Target, holo-[acyl-carrier-protein] synthase from unclassified Pelagibacteraceae: MIIGHGIDLLEIKRVSDIYQKFNDTFVYKYFALDKIDKITPKILSNNFAIKEAFSKSLGLGFRAPCFPKDISVQRDKMGKPEIFPKNELNEYMKEKFGNFLIHVSLSDTKKYSIASVIIEKT

Starting nanobody, numbered sequentially along the chain: QVQLQESGGGLVQAGGSLRLSCVASGRTSSLNRMVWFRQAPGKERKFVAAIRGGRISYAESVKGRFTISRDNAKNTVHLQMNSLKPEDTAVYYCHSVDNKDYEAYWGKGTQVTVSS

This is the structural model for those sequences.
Amino acid sequence: MIIGHGIDLLEIKRVSDIYQKFNDTFVYKYFALDKIDKITPKILSNNFAIKEAFSKSLGLGFRAPCFPKDISVQRDKMGKPEIFPKNELNEYMKEKFGNFLIHVSLSDTKKYSIASVIIEKT
Amino acid sequence: QVQLQESGGGLVQAGGSLRLSCVASGRTSSLNRMVWFRQAPGKERKFVAAIRGGRISYAESVKGRFTISRDNAKNTVHLQMNSLKPEDTAVYYCHSVDNKDYEAYWGKGTQVTVSS
Repeated sequence: MIIGHGIDLLEIKRVSDIYQKFNDTFVYKYFALDKIDKITPKILSNNFAIKEAFSKSLGLGFRAPCFPKDISVQRDKMGKPEIFPKNELNEYMKEKFGNFLIHVSLSDTKKYSIASVIIEKT
Repeated sequence: QVQLQESGGGLVQAGGSLRLSCVASGRTSSLNRMVWFRQAPGKERKFVAAIRGGRISYAESVKGRFTISRDNAKNTVHLQMNSLKPEDTAVYYCHSVDNKDYEAYWGKGTQVTVSS
């Protein structure tokens, strides 16, 4: 059963502007930069589009308990993006949905990133 | 192509001070921001302070006690840590991002231990 679906389209320039213009306390928390090995505007935009799409798939946006810092975005060996909810977000999802799978798809151009997230109950 | 090396850690009594240094070597010309993180045992790494050009940022937990500064001629960033508390005990890591190759670099860390 599909619990939710979220999609997000981001302009890479807007993400790059945030990275450059905001103070580093905000930027490091907002993008979780300590978890990223190669910090390009495209990678920042791709990771953030995934987080936005995920937050929309829950119907919460970036509101408690769904904060950007608790949405871990990782890549498998083939480069496929995966989401691992952490902390209070993980507890919330387990309580509300029980067992679930999170499906992520990502595409980009020179100017845009787009992410789609589907959550299904198993 | 970039190496970061921390130094200046050690054991200190609560209320004491330590000065950490991080020296960048290799192709350092495009390192823009220099950042300190710390990691207590069993905890995630946490942001401490950053310096980027003339802009300085601190974690709330260290404001007023820690001061970050940079010596561009020596490719060195410093963290002056005053009024140290046992809660400041952690491995302190230097971190930077190269603006041309976009690679993130981390030092090996330096241990700071604050005894009560």

All structures and outcomes here are computed predictions, and none has been tested by experiment.

## Step 1: R52S, R55M, H95V

In the starting binder, R52 forms a salt bridge with target D24, and both R52 and R55 in CDR2 hydrogen-bond to the target backbone within Q20–F22. Binder H95 in CDR3 lies against target Y28 and hydrogen-bonds to it.

Following R52S, R55M and H95V, the complex shows severely impaired predicted binding. The variant has no reliable placement, so its contacts cannot be read. Losing the arginines' charge and the histidine's polar ring is a plausible cause. The starting design remains the incumbent.

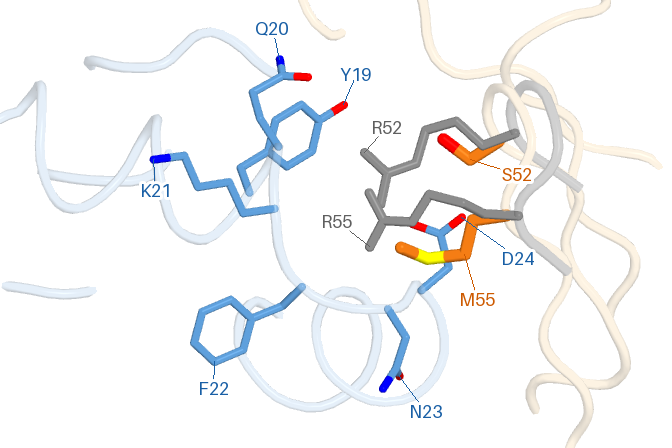
R55M and R52S overlaid on the earlier pose near target Y19–D24, with old side chains gray, new ones orange and target residues blue. These views use one predicted model apiece and draw its polar contacts as dashes; only those that persist from model to model count as bonds in the text.

## Step 2: R52L, Y58R, Y102W

Here R52L, Y58R and Y102W are examined. Binder R52 pairs with target D24, and the Y58 backbone hydrogen-bonds to target T25. Y102 in CDR3 rests along target K38–P41 and bonds backbone to backbone with I39.

Predicted binding is greatly diminished, with no dependable pose. Leucine cannot supply arginine's polar bonds, although either other edit could also contribute. The edits are dropped.

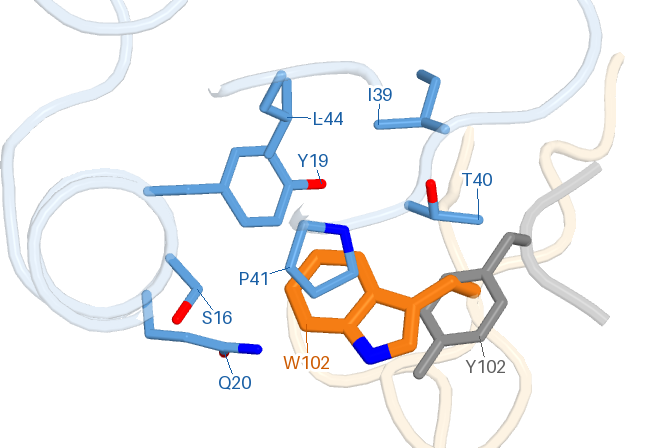
Y102W beside target Y19, I39, T40 and P41.

## Step 3: R52Y, S57I, D101W

Binder R52 and S57 both engage target D24, the serine bonding to that residue's backbone, while D101 in CDR3 only grazes target K38.

The R52Y, S57I, D101W variant is predicted to bind far worse, and the model cannot settle on a complex. Bulky, uncharged replacements may suit the acidic D24 site poorly. The incumbent stays.

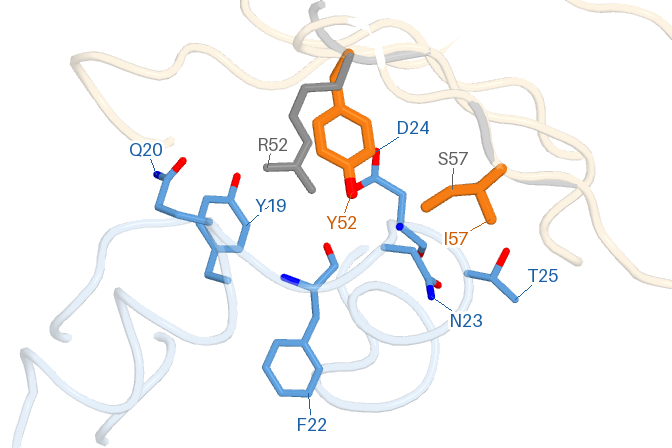
R52Y and S57I overlaid on the earlier pose near target F22–T25.

## Step 4: V97I, Y102G

Both edits fall in CDR3, where V97 touches target I39 and the Y102 ring covers the surrounding loop.

V97I and Y102G give what is expected to be a much poorer binder than the incumbent. No trustworthy pose emerges. Glycine removes the ring and loosens the backbone, perhaps with too little else in this design to hold the loop. Neither edit is kept.

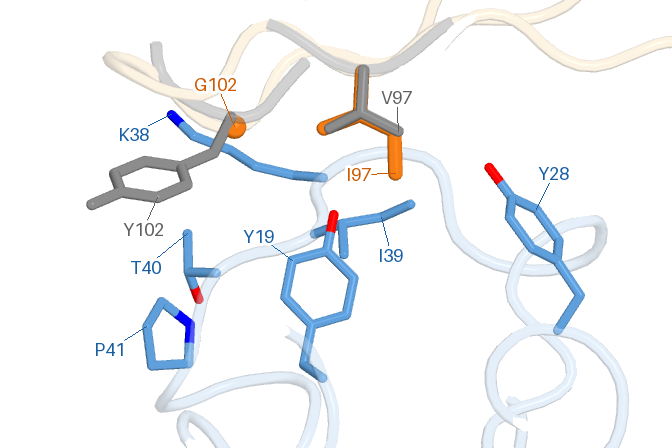
Y102G and V97I overlaid on the earlier pose near target Y28 and K38–P41.

## Step 5: N99D, Y102G

Binder N99 in CDR3 has no steady partner, whereas Y102 lies along target K38–P41.

As a result of N99D and Y102G, predicted affinity decreases sharply and the placement becomes uncertain. The added acid evidently does not offset the missing ring in this setting. The incumbent is unchanged.

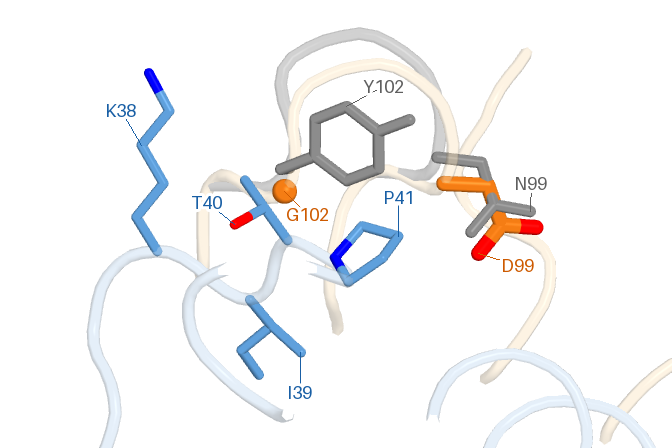
Y102G and N99D overlaid on the earlier pose near target K38–P41.

## Step 6: R55M, V97P, Y102G

Binder R55 bonds to the backbone of target Q20–F22, and V97 and Y102 both touch target I39.

Following R55M, V97P and Y102G, modelled binding is heavily impaired, with no credible pose. Methionine cannot donate arginine's side-chain hydrogen bonds, and proline and glycine may reshape CDR3. All are discarded.

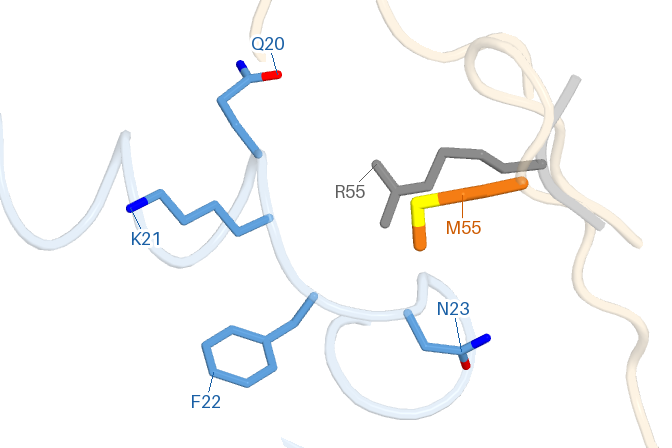
R55M beside target Q20–N23.

## Step 7: R55H, Y58S, A104V

Here R55H, Y58S and A104V are examined. Binder R55 reaches target Q20–F22, the Y58 backbone meets target T25, and A104 in CDR3 sits against target D37, bonded backbone to backbone.

Computed binding is strongly diminished and the pose is unresolved. Histidine may be too short to stand in for R55, but no edit is isolated. The incumbent stands.

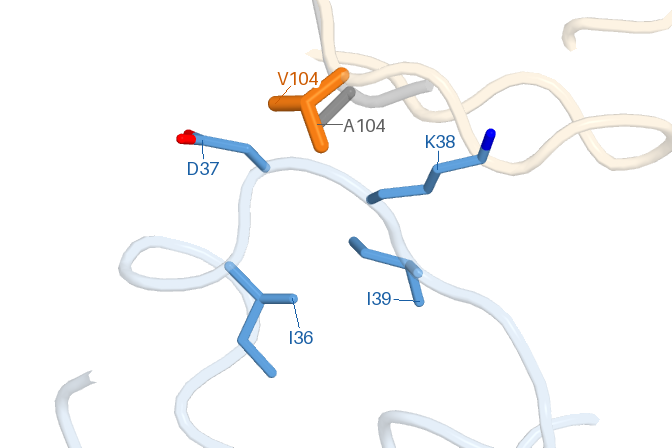
A104V overlaid on the earlier pose near target I36–I39.

## Step 8: R33K, Y58F, Y102F

Binder R33 in CDR1 hydrogen-bonds to target Y19, leans on Y28 and forms a salt bridge with D24. Binder Y58 and Y102 meet target T25 and K38–P41, respectively.

The R33K, Y58F, Y102F variant is expected to bind much worse and has no convincing placement. Neither tyrosine hydroxyl had an evident bonding partner, so suspicion falls on lysine, which keeps the charge but lacks arginine's flat, branched tip. None is retained.

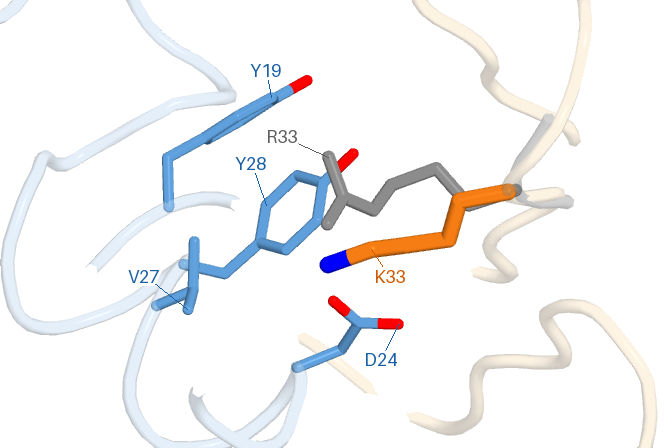
R33K overlaid on the earlier pose near target Y19, D24, V27 and Y28.

## Step 9: R55Y, Y102M

Binder R55 holds the backbone of target Q20–F22, and Y102 lies on target K38–P41.

R55Y and Y102M are predicted to make a far poorer binder than the incumbent, and no firm pose is found. Like methionine and histidine, tyrosine may fail to reproduce arginine's bonding, though Y102M could share the cost. The starting design continues.

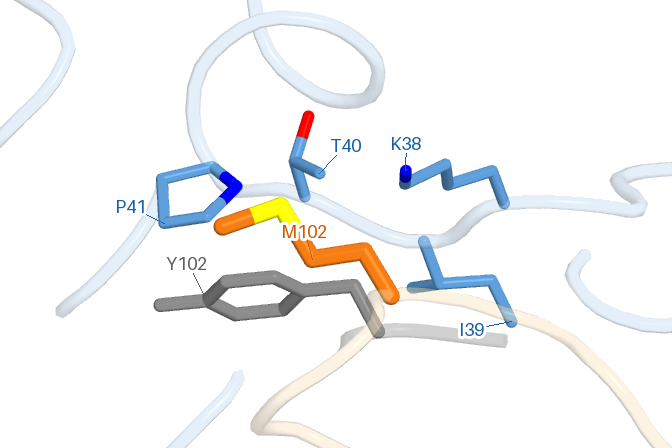
Y102M overlaid on the earlier pose near target K38–P41.

## Step 10: S30G, V97H, N99D

Binder S30 in CDR1 and N99 have no steady target contact, while V97 touches target I39.

As a result of S30G, V97H and N99D, predicted affinity increases. H97 keeps the I39 contact, reaches target L33 and hydrogen-bonds to the backbone of I36, while binder Y102 loses target P41. G30 and D99 have no steady partners. The longer, polar side chain at 97 offers the visible explanation, but indirect effects of the others remain possible. This becomes the incumbent.

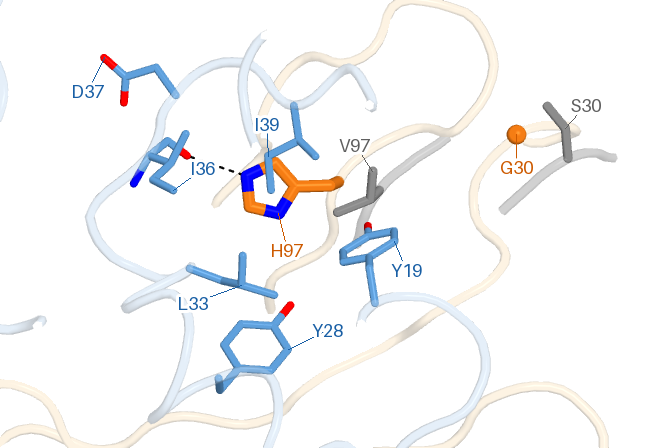
V97H and S30G, with target Y28, L33, I36 and I39.

## Step 11: Y58N, D101H, Y102N

The backbone of binder Y58 bonds to target T25, D101 brushes target K38, and Y102 covers target K38–T40.

Following Y58N, D101H and Y102N, predicted binding is badly impaired, with no reliable pose. Losing an acid near K38 may matter, as may losing either ring. The step 10 design stays.

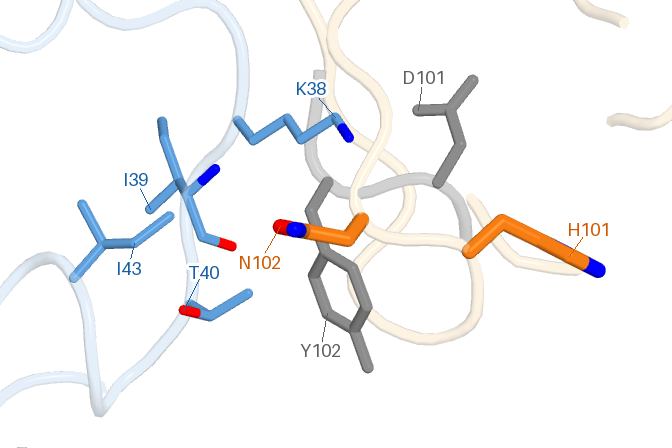
Y102N and D101H beside target K38–T40 and I43.

## Step 12: D101T, A104V

Here D101T and A104V are examined. Binder D101 skims target K38, and A104 contacts target D37, including through a backbone bond.

Modelled binding is diminished. V104 spreads across target D37–I39 but lacks that backbone bond, and T101 still only skims K38. Binder H97 trades its bond to target I36 for one to Y19, Y102 regains target P41, and E103 stops resting against K38. The lost bonds or the lost charge may outweigh the wider contact. Both edits are dropped.

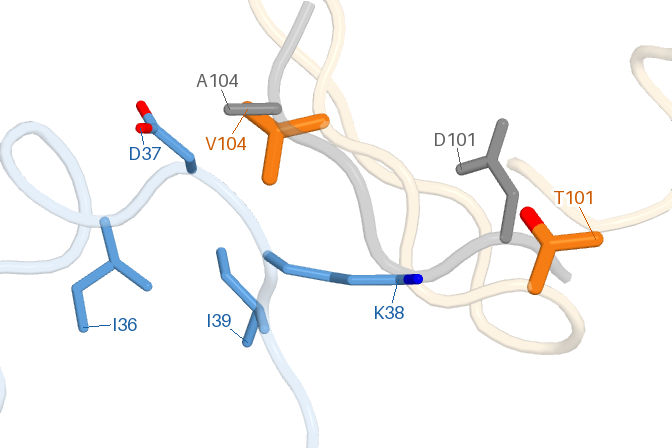
A104V and D101T beside target I36–I39.

## Step 13: H97I, Y102G, A104V

Binder H97 touches target L33, I36 and I39, Y102 covers target K38–T40, and A104 meets target D37.

The H97I, Y102G, A104V variant is predicted to bind better. I97 touches target I39, G102 keeps the backbone bond to it, and V104 spans D37–I39. Binder D99 gains a hydrogen bond to target Y19, and framework E44 a salt bridge with K35. Binder S57, Y58 and E103 each lose some contact.

I97 with G102 fared badly in step 4, so the difference lies in V104, G30, D99 or their combination. Valine may supply nonpolar contact that the ring once provided, while glycine gives the loop room to adjust. This is the new incumbent.

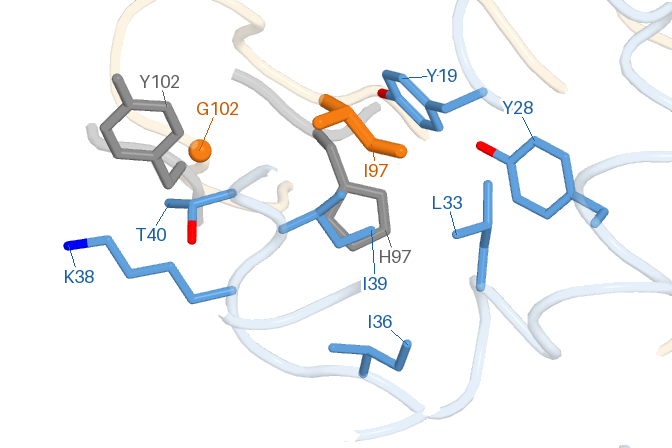
H97I and Y102G near target Y19, L33 and K38–T40.

## Step 14: R33M, V104Y

Binder R33 engages target Y19, D24 and Y28, and V104 lies across target D37–I39.

R33M and V104Y give what is expected to be a far poorer binder than the incumbent, and its placement is unclear. Methionine forfeits the salt bridge and hydrogen bonding, and tyrosine may be too large for the valine's place. The step 13 design remains.

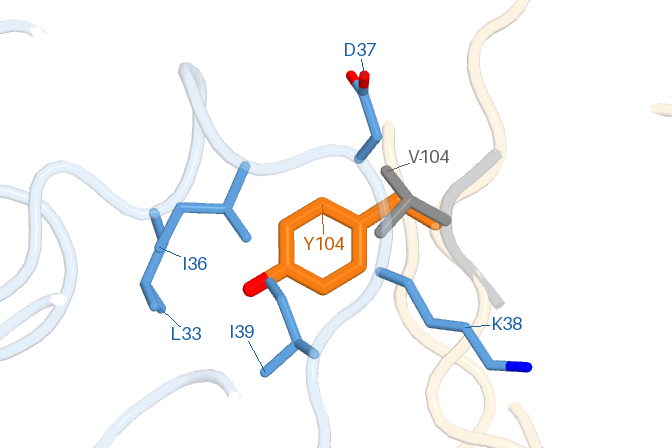
V104Y overlaid on the earlier pose near target L33 and I36–I39.

## Step 15: I56L, S57D

In CDR2, I56 has no steady partner and S57 hydrogen-bonds to the backbone of target D24.

As a result of I56L and S57D, predicted affinity increases. D57 keeps that bond and fits against target N23 and D24, while L56 has no steady contact. Binder R33 regains a bond to the target's Y19 backbone, and R55 shifts one from target Q20 to F22. Like charges also come close: binder D57 to target D24, and binder E44 to target D70. The snugger fit may outweigh this, with nearby binder arginines perhaps tempering the repulsion at D24. Both edits carry forward.

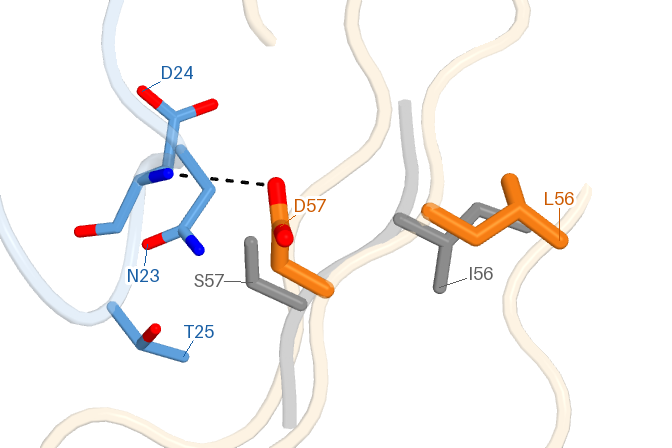
S57D and I56L beside target N23, D24 and T25.

## Step 16: Y58H, G102L, V104Y

Binder Y58 now only brushes target T25, G102 bonds to the backbone of target I39, and V104 covers target D37–I39.

Following Y58H, G102L and V104Y, computed binding is severely impaired, without a dependable pose. The added bulk at 102 and 104 may crowd the target loop. The step 15 design stays.

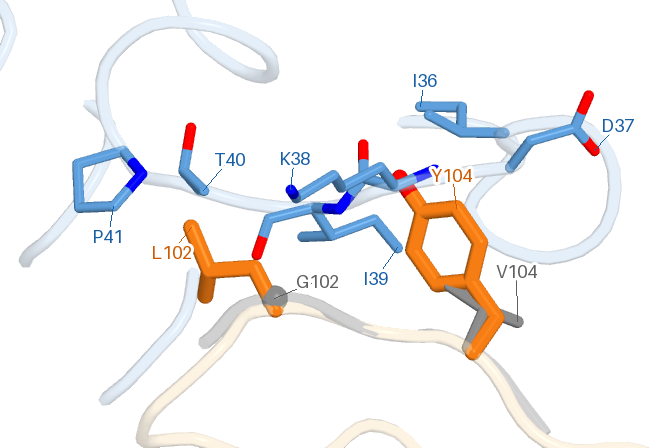
V104Y and G102L overlaid on the earlier pose near target I36–P41.

## Step 17: D57Q, D101N, G102S

Here D57Q, D101N and G102S are examined. Binder D57 sits against target N23 and D24, D101 grazes target K38 and T40, and G102 bonds to target I39.

Predicted binding is greatly diminished, and no stable placement appears. Removing the like charge beside D24 does not rescue this combination. Glutamine's length, the lost acid near K38 or reduced loop freedom could each contribute. The incumbent is kept.

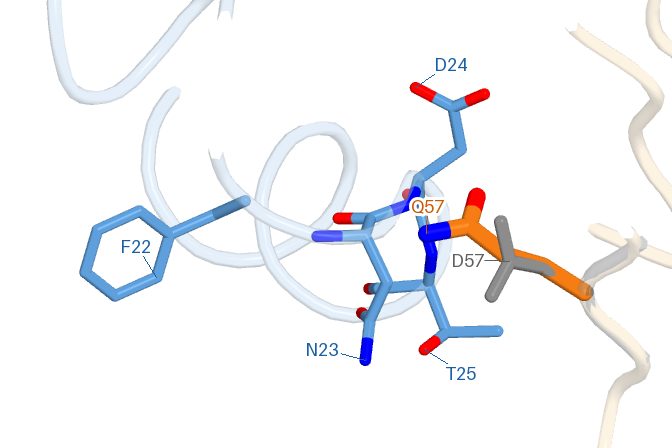
D57Q overlaid on the earlier pose near target F22–T25.

## Step 18: R33T, V35T, H95N

Binder R33, V35 and H95 all lie against target Y28, with H95 hydrogen-bonding to it and R33 also holding target Y19 and D24.

The R33T, V35T, H95N variant is predicted to bind far worse, and its pose is indeterminate. Small polar side chains likely leave Y28 poorly covered and D24 without its partner. The edits are discarded.

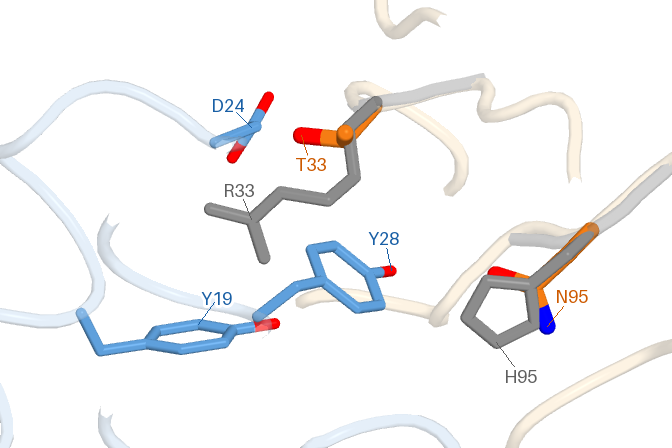
R33T and H95N overlaid on the earlier pose near target Y19, D24 and Y28.

## What the predictions favor

The best design comes from step 15 and carries S30G, I56L, S57D, V97I, N99D, Y102G and A104V. It is predicted to bind far better than the start, with a confidently modelled interface.

Final sequence: QVQLQESGGGLVQAGGSLRLSCVASGRTSGLNRMVWFRQAPGKERKFVAAIRGGRLDYAESVKGRFTISRDNAKNTVHLQMNSLKPEDTAVYYCHSIDDKDGEVYWGKGTQVTVSS

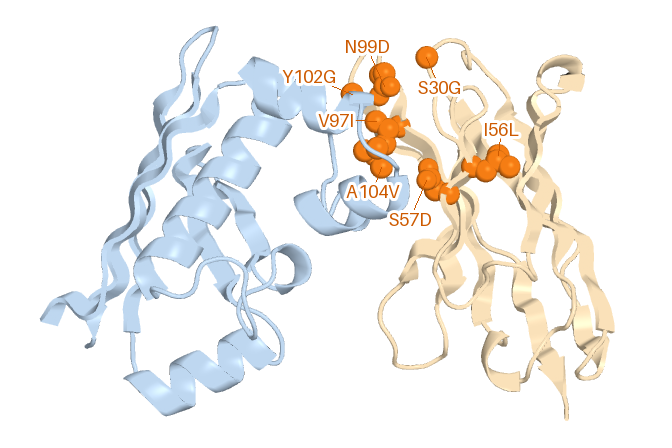
The final complex, with the target pale blue, the binder pale orange and side chains that differ from the start as orange spheres.

Around target Y19–D24, the predictions favor arginine at binder 33, 52 and 55. R33 pairs with D24 and bonds to Y19, while R52 and R55 hold the target backbone at Q20–F22. A short polar residue suits binder 57, with aspartate in the best design. Target Y28 is enclosed by binder R33, V35, F37, F47 and H95, a largely nonpolar and aromatic pocket in which histidine adds a hydrogen bond. Framework F37 and W106 cover target D34.

Along target D37–I39, the favored CDR3 combines compact nonpolar I97 and V104 with a backbone bond from G102. Binder acids complete the interface: E103 with target K38, E44 with K35 and D99 with Y19.

The predictions argue against replacing those arginines, H95 or D101, placing tyrosine at 104, or introducing G102 without its accompanying edits. Every step changes several residues, so this advice is firmer for combinations than for any single position.